User: The target is a DUF4325 domain-containing protein from Burkholderiales, possibly just one domain of it, and the binder is an antibody Fv.

Target: MSKMIKIATDFSEAPAGRFYDDGPFPGAKFRDEILVPAIREYESVLIDLDGTAGYGSSFLEEAFGGAVRLMKLSVAAASAAIKFKSSDESLVMEIQTYIRDAAAS

Starting design: VH: QVQLVQSGAEVKKPGASVKLSCKASGYDFDDFLAHWVRQAPGQSLEWLGWIDPGVGFTQYSQKFQDRVTITRDTSARTSYMELSSLRSGDTAVYFCARDSEDSEDPLIAYWGKGTLVTVSS VL: DIQMTQSPDSLAVSLGERATINCKSSQSLYDFFNQVDDLAWYQQKPGQPPKVLIYWASKRASGVPDRFSASGSGTDFTLTISSLQAADVAVYYCHQYFMQPFTFGQGTKVEIK

The two are predicted to dock like this:
């Protein structure tokens, strides 16, 4: 069973910050409460990135790079388990960079 | 060179379980996904799941999730697939496979020779 | 689940003639992550495991003869064998590795006419 997660409706219209001390909707919170549990529970996870006020690099790196570090995923495993929907292709390319960098560490 | 050596053919009765093995050589076992795929006689291929051997993380086809378990023994460079509650429709050749060196996608590029599992009463 | 439908189910072609196999997916296979279509073509001969011919919809795998080519994007894909040889008698499968569960077409059997 696939799980669709629309960040704008399922988490926040204005996600921001890296760690819990950075505000109410940081990347670490999305990783811990939504993303990692979904990867463990569902056959596929589709992340819809549209509908927010935008994303800071700290949010994206901690959410997605942080998930890769926490679960120790290879790039192939992350690519298989997590898919993206976005009207902005460059945003997905940025996330890919964070995933690659986190898998290499 | 990449080699995947699978265990021998099995004959099982309905309701039993089978555990198949796949020994890897010629690459760093921990660095690549190990897939399991089956093919019933005269039919297409059907993906069962994969394991990331470095950490033991698995993903399964939902169709098989309650009956299939994929494991590994890192020191033996071997992955295993166990299928429980066998029925005649599980008669198939079971392949293990490894993903591509192009580590950015889960493209299956290397295949074992397959293990025939026959389920009959 | 993404359904993969091939046409035709079987195809008889004279030696040296062109064989064309079509594949349609129920959803787009374009992967923003890698900026490619996650579509592969496999060849399977009797008693053997599948062998990858094409990945990323159009890229030949290493060692695959250039008489094999492929094209397409999104949901519609084509494999072409430009000059059929006896060694090309096999079943051909399209395969999507975009979204789990990864799925295969029903296969196209290619024979010599």
């Amino acid at each position: 069973m696939s799980k669709m997660i629309k960040i704008a409706t399922d988490f926040s219209e204005a996600p921001a910050g890296r760690f819990y001390d950075d505000g109410p909707f940081p990347g670490a919170k999305f990783r811990d409460e939504i993303l990692v549990p979904a990867i463990r529970e569902y056959e596929s996870v589709l992340i819809d990135l549209d509908g927010t006020a935008g994303y800071g690099s700290s949010f994206l790196e901690e959410a997605f790079g942080g998930a890769v570090r926490l679960m120790k995923l290879s790039v192939a495993a992350a690519s298989a388990a997590i898919k993206f929907k976005s009207s902005d292709e460059s945003l997905v390319m940025e996330i890919q960079t964070y995933i690659r960098d986190a898998a290499a560490s | 060179q990449v080699q995947l050596v699978q265990s021998g053919a099995e004959v099982k009765k309905p309701g039993a379980s089978v555990k198949l093995s796949c020994k890897a050589s010629g690459y760093d076992f921990d660095d690549f996904l190990a897939h399991w795929v089956r093919q019933a006689p005269g039919q297409s291929l059907e993906w069962l799941g994969w394991i990331d051997p470095g950490v033991g993380f698995t993903q399964y086809s939902q169709k098989f999730q309650d009956r299939v378990t994929i494991t590994r023994d890192t020191s033996a460079r071997t992955s295993y697939m166990e299928l429980s509650s066998l029925r005649s429709g599980d008669t198939a050749v079971y392949f293990c496979a490894r993903d591509s060196e192009d580590s950015e996608d889960p493209l299956i590029a290397y295949w074992g020779k397959g293990t025939l599992v026959t389920v009959s009463s | 689940d993404i359904q993969m439908t091939q046409s035709p189910d079987s195809l008889a072609v004279s030696l040296g003639e062109r064989a064309t196999i079509n594949c349609k997916s129920s959803q787009s296979l374009y992967d923003f992550f890698n900026q490619v279509d996650d579509l592969a073509w496999y060849q399977q001969k009797p008693g053997q495991p599948p062998k990858v011919l094409i990945y990323w919809a159009s890229k030949r795998a290493s060692g695959v003869p250039d008489r094999f080519s492929a094209s397409g994007s999104g949901t519609d894909f084509t494999l072409t064998i430009s000059s059929l040889q006896a060694a090309d008698v096999a079943v051909y499968y399209c395969h999507q590795y975009f979204m789990q569960p990864f799925t295969f077409g029903q296969g196209t059997k290619v024979e010599i006419k």

Where is the site?

Expert: It spans the target's helix around A76 and A80, the strand carrying K83, and patches around E43 and Q96. Numbering is sequential along each chain; binder residues carry VH or VL, and unlabelled residues are the target's. All structures and outcomes here are computed, not measured.

User: VH D52 grazes the K72 loop, while VL Q100 contacts A80 and hydrogen-bonds to E43's backbone and S44. Would VH D52R + VL Q100L beat the starting design?

Expert: Probably not; it is predicted to fall far short. The arginine bonds to K72's backbone, but leucine cannot make the side-chain bond to E43. That loss may matter, though either replacement could be responsible.

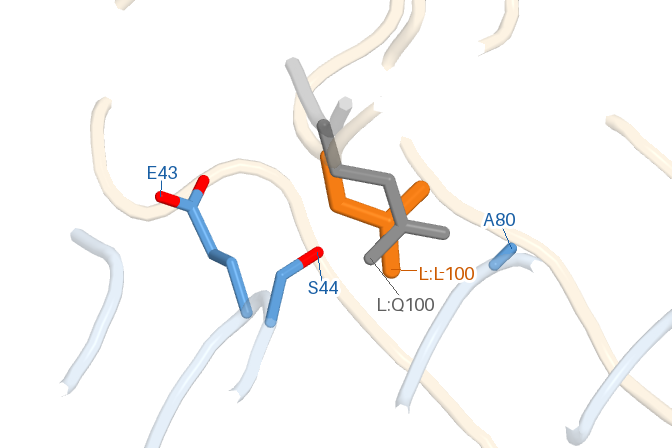
VL Q100L beside E43, S44 and A80, with the old side chain gray, the new one orange and target residues blue. Dashes in these pictures mark polar contacts in a single prediction; the text goes by what most predictions agree on, which may be fewer bonds.

User: VH E104 contacts V75 and S79 and pairs with R100; VH D105 grazes A76 and S79. Would VH E104D + VH D105N tighten or loosen the grip?

Expert: Neither, by prediction. The aspartate keeps the R100 salt bridge and the asparagine bonds to K83, but VL D31 loses its bridge to K83, so gains and losses may cancel.

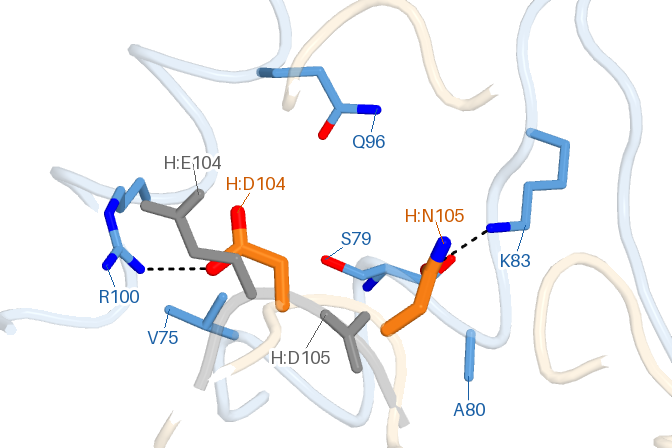
VH E104D + VH D105N with V75, S79, K83 and R100.

User: VH Q59 bonds to I39's backbone, and VL F102 rests against A80. Is VH Q59W + VL F102Y bad news for binding?

Expert: Yes, predicted binding weakens. Tryptophan reaches I39, E43 and A81, but the tyrosine and VL Q100 ease off A80, and VH L33 leaves A77. The added bulk may unsettle the fit against the helix.

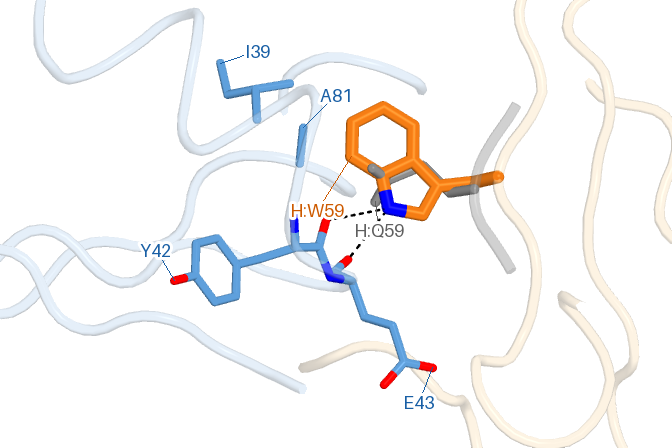
VH Q59W with I39, Y42, E43 and A81.

User: VH W50 covers A77 and A80, and VL Q100 touches E43, S44 and A80. If built, would VH W50G + VL Q100S beat the current lead?

Expert: No, it is expected to be much weaker. Serine keeps the E43 backbone bond but loses S44 and A80, and glycine makes no lasting contact. Stripping cover from two hydrophobic alanines is a likely cost.

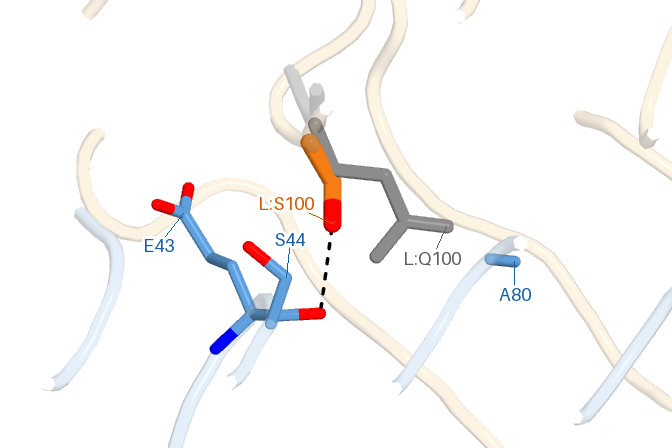
VL Q100S with E43, S44 and A80.

User: VH S103 bonds backbone to backbone with A76, and VL Y97 skims K83. Does VH S103D + VL Y97R tighten or loosen the hold?

Expert: It loosens the modelled hold. The arginine stays peripheral, the aspartate leaves A76, and neighbouring VH E104 loses V75 and R100. Another negative charge may disturb the already acidic CDR-H3.

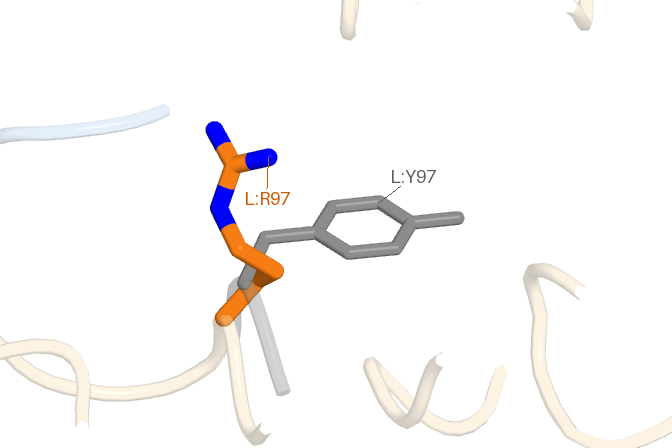
VL Y97R, with no target residue near enough to draw.

User: VH D105 lies near A76 and S79, and VL N34 bonds to Q96. Is VH D105Y + VL N34G bad news?

Expert: Neither good nor bad, as computed. Both new residues only brush the target, suggesting that this bond to Q96 is dispensable.

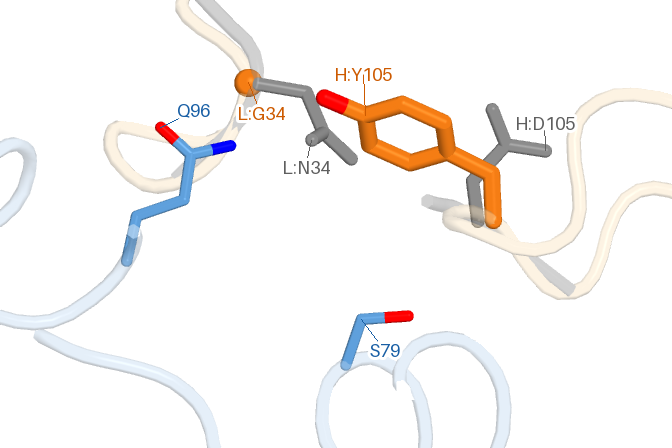
VH D105Y + VL N34G with S79 and Q96.

User: VH L33 sits against A76 and A77; VL F33 contacts S79, F84, V92, Q96 and I99. Would VH L33I + VL F33L outdo the current lead?

Expert: Probably not; its predicted binding is weaker. Isoleucine keeps both alanines, while leucine loses S79, I99 and a backbone bond to Q96. Those losses or isoleucine's different branching could be the cause.

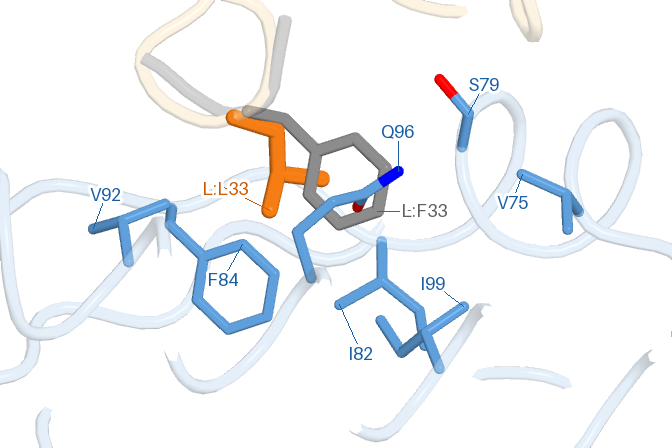
VL F33L with S79, F84, V92, Q96 and I99.

User: VL Y30 bonds to E89, and VL D38 forms a salt bridge with K83. Would VL Y30K + VL D38Y tighten or loosen the grip?

Expert: Loosen it greatly, the prediction says. No reliable bound arrangement emerges, so the new contacts are unknown. Removing an acid and adding a base near positively charged K83 may be unfavorable.

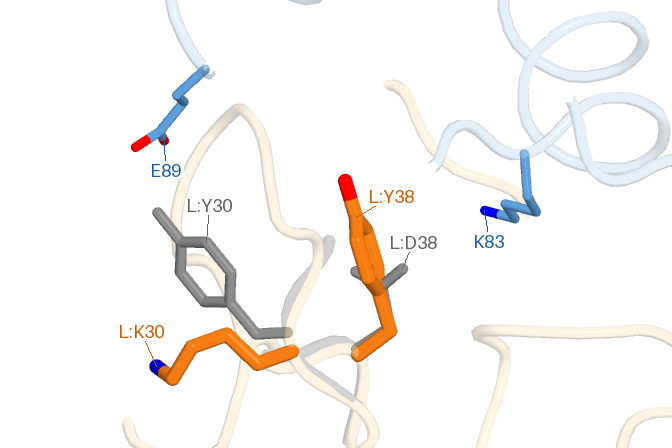
VL Y30K + VL D38Y laid onto the earlier design's pose, with K83 and E89.

User: VH D52 skirts the K72 loop, and VL D31 pairs with K83. Is VH D52E + VL D31R bad news?

Expert: Yes, very bad for predicted binding. The variant cannot be placed with confidence, but arginine plausibly turns attraction to K83 into repulsion.

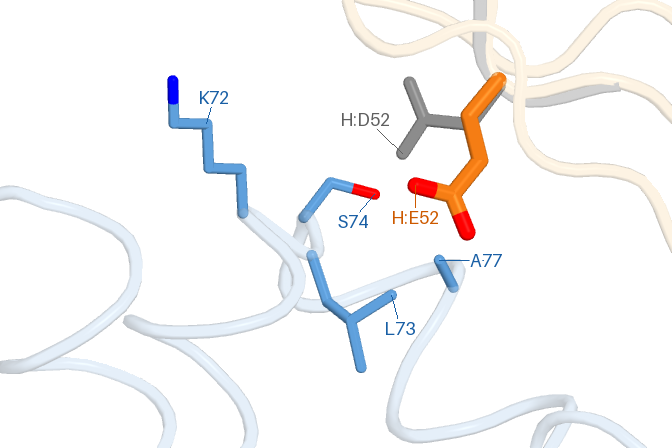
VH D52E laid onto the earlier design's pose, with K72, L73, S74 and A77.

User: With VH L33 on A76 and A77 and VL D31 bridging to K83, would VH L33I + VL D31T beat the current lead?

Expert: Probably not; it is computed to fall short. Isoleucine again keeps its contacts, but threonine lets go of K83, and VL F98 stops resting against it. The missing charge is a plausible cause, though VH L33I features in both this setback and an earlier one.

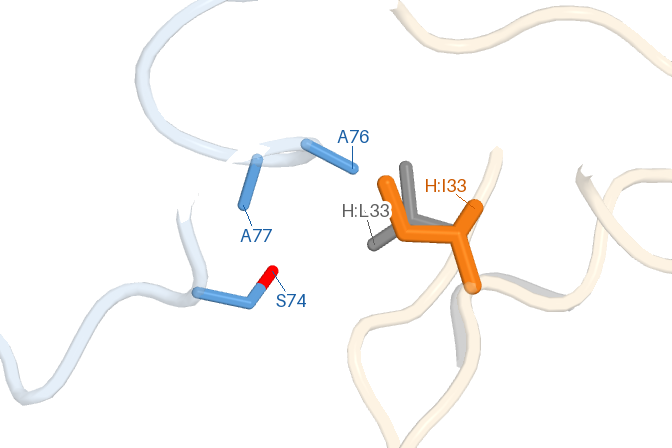
VH L33I with S74, A76 and A77.

User: VL F32 lies against E89 and V92, and VL M99 against K83. Would VL F32A + VL M99L tighten or loosen the hold?

Expert: Tighten it, by prediction, so this becomes the current lead. Alanine keeps V92, leucine keeps K83, and VH Q62 settles against E43. Removing a bulky ring beside charged E89 may help, but the contacts offer no clear explanation.

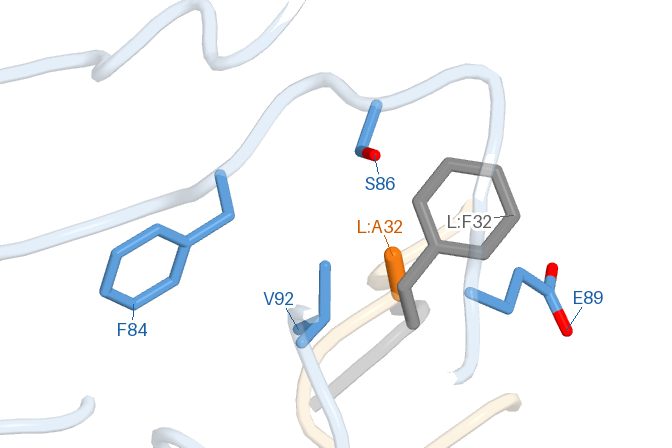
VL F32A with F84, S86, E89 and V92.

User: In this lead, VH S103 has no stable contact, while VL F33 touches F84, V92, Q96 and I99. Is VH S103P + VL F33T bad news?

Expert: No, it is good news for predicted binding, and both replacements carry forward. Proline nestles against V75 and A76, while threonine retains only Q96. Proline's nonpolar ring may stiffen CDR-H3 against the helix, although this step does not separate the two effects.

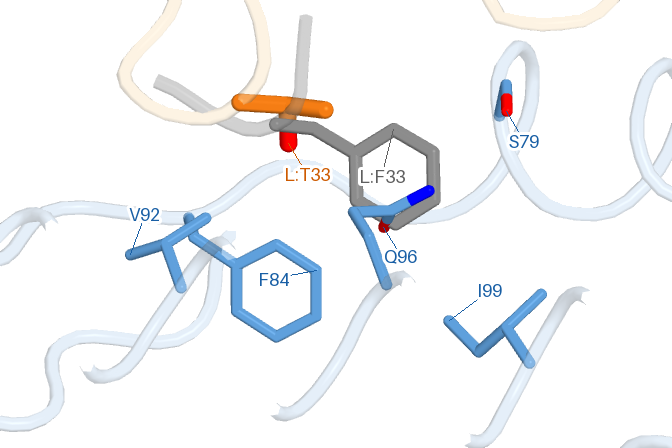
VL F33T with S79, F84, V92, Q96 and I99.

User: VH D52 now bonds to S74, and VL D31 leans on K83. Would VH D52E + VL D31Y beat the current lead?

Expert: No, it is expected to fall far short. Glutamate touches S74 and A77 without the hydrogen bond. Tyrosine contacts K83 and F84, but the bonds from VL Y30 to E89 and VL F98 to K83 disappear, perhaps because the ring displaces its neighbours.

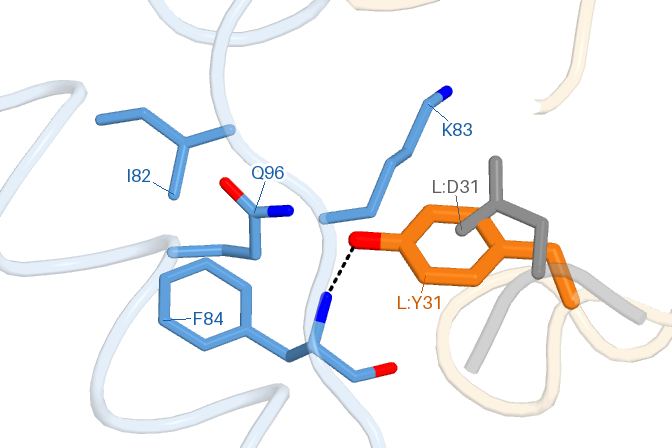
VL D31Y with I82, K83, F84 and Q96.

User: VH D52 bonds to S74, and VL Q35 to E89. Would VH D52Q + VL Q35R tighten or loosen the grip?

Expert: Likely neither, as modelled. Glutamine bonds to the backbones of K72 and S74, while arginine touches E89 without a hydrogen bond, possibly an even trade.

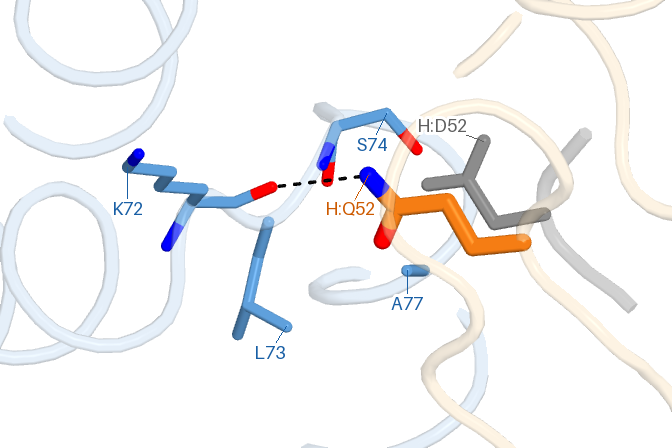
VH D52Q with K72, L73, S74 and A77.

User: VL Q35 bonds to E89, and VL Q100 contacts E43, S44 and A80. Is VL Q35R + VL Q100N bad news?

Expert: Neither good nor bad, by prediction. Arginine again just rests on E89; asparagine keeps S44 and bonds to the backbones of M1 and S2. These new partners may make up for E43 and A80.

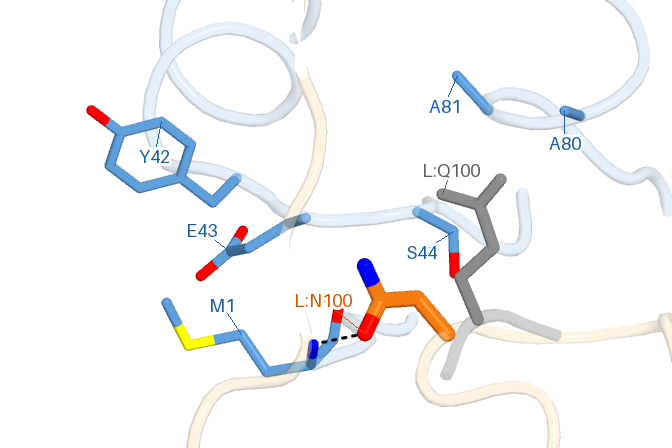
VL Q100N with M1, E43, S44 and A80.

User: VH P106 sits on A80, and VL D38 now only brushes K83. Would VH P106V + VL D38N beat the current lead?

Expert: Probably not; they are computed to be even. Valine adds S79 and asparagine stays at the edge of K83, apparently too little change to matter.

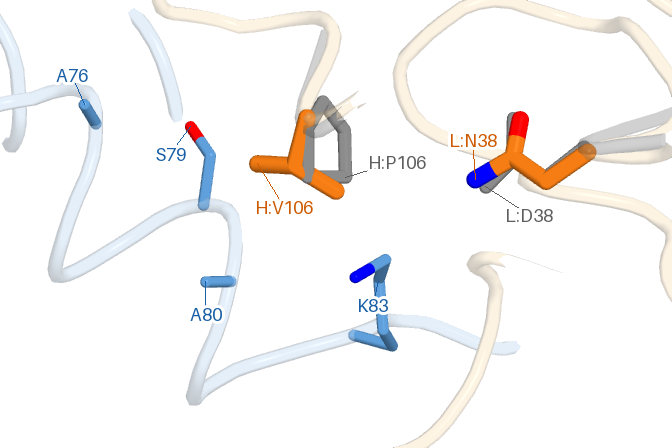
VH P106V + VL D38N with A76, S79, A80 and K83.

User: VH Q59 bonds to I39's backbone, and VH P106 touches A80. Would VH Q59M + VH P106L tighten or loosen the hold?

Expert: It tightens the predicted hold, and both are kept. Methionine lies along E43, leucine covers S79 and A80, and new bonds link VH Q62 to E41, VH E104 to Q96 and VL D1 to M1. Valine reaches the same helix residues without a gain, so the benefit may come from methionine or a wider resettling.

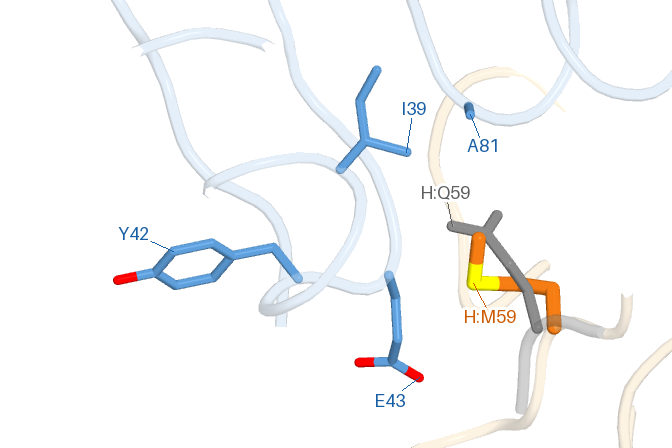
VH Q59M with I39, Y42, E43 and A81.

User: Which design comes out best overall?

Expert: The one carrying VH Q59M + VH S103P + VH P106L + VL F32A + VL F33T + VL M99L. It is predicted to bind far better than the start, with a confidently modelled interface.

Final design: VH: QVQLVQSGAEVKKPGASVKLSCKASGYDFDDFLAHWVRQAPGQSLEWLGWIDPGVGFTMYSQKFQDRVTITRDTSARTSYMELSSLRSGDTAVYFCARDSEDPEDLLIAYWGKGTLVTVSS VL: DIQMTQSPDSLAVSLGERATINCKSSQSLYDATNQVDDLAWYQQKPGQPPKVLIYWASKRASGVPDRFSASGSGTDFTLTISSLQAADVAVYYCHQYFLQPFTFGQGTKVEIK

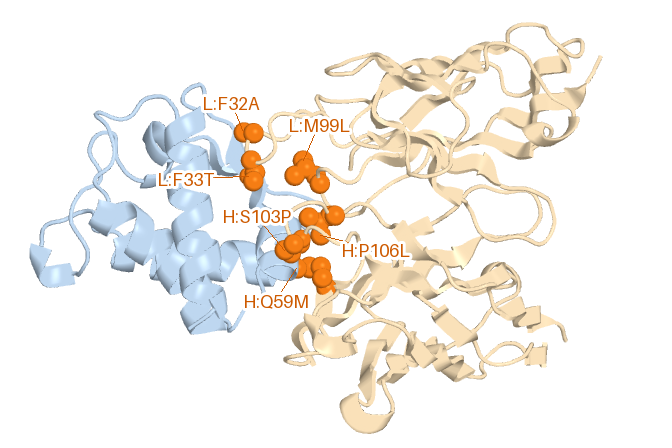
The final complex, with the target pale blue, the binder pale orange and side chains that differ from the start as orange spheres.

User: What does this target want from a binder?

Expert: The predictions favor nonpolar cover on the helix from V75 to A80, supplied by VH L33, VH W50, VH P103 and VH L106. Around it, they favor acids facing the target's bases: VL D31 and VL D38 at K83, though the latter can be asparagine, and VH E104 at R100. Near E43 and S44, they favor an amide at VL 100 alongside flexible, nonpolar VH M59 and VL L99. Aspartate or glutamine suits VH 52 beside S74, and small side chains suffice at VL 32 and VL 33.

Because the replacements come in pairs, these single-position preferences are inferences. With that caution, the predictions favor avoiding positive charge or new aromatic bulk near K83, extra acid at VH 103, and removal of the VH W50 ring.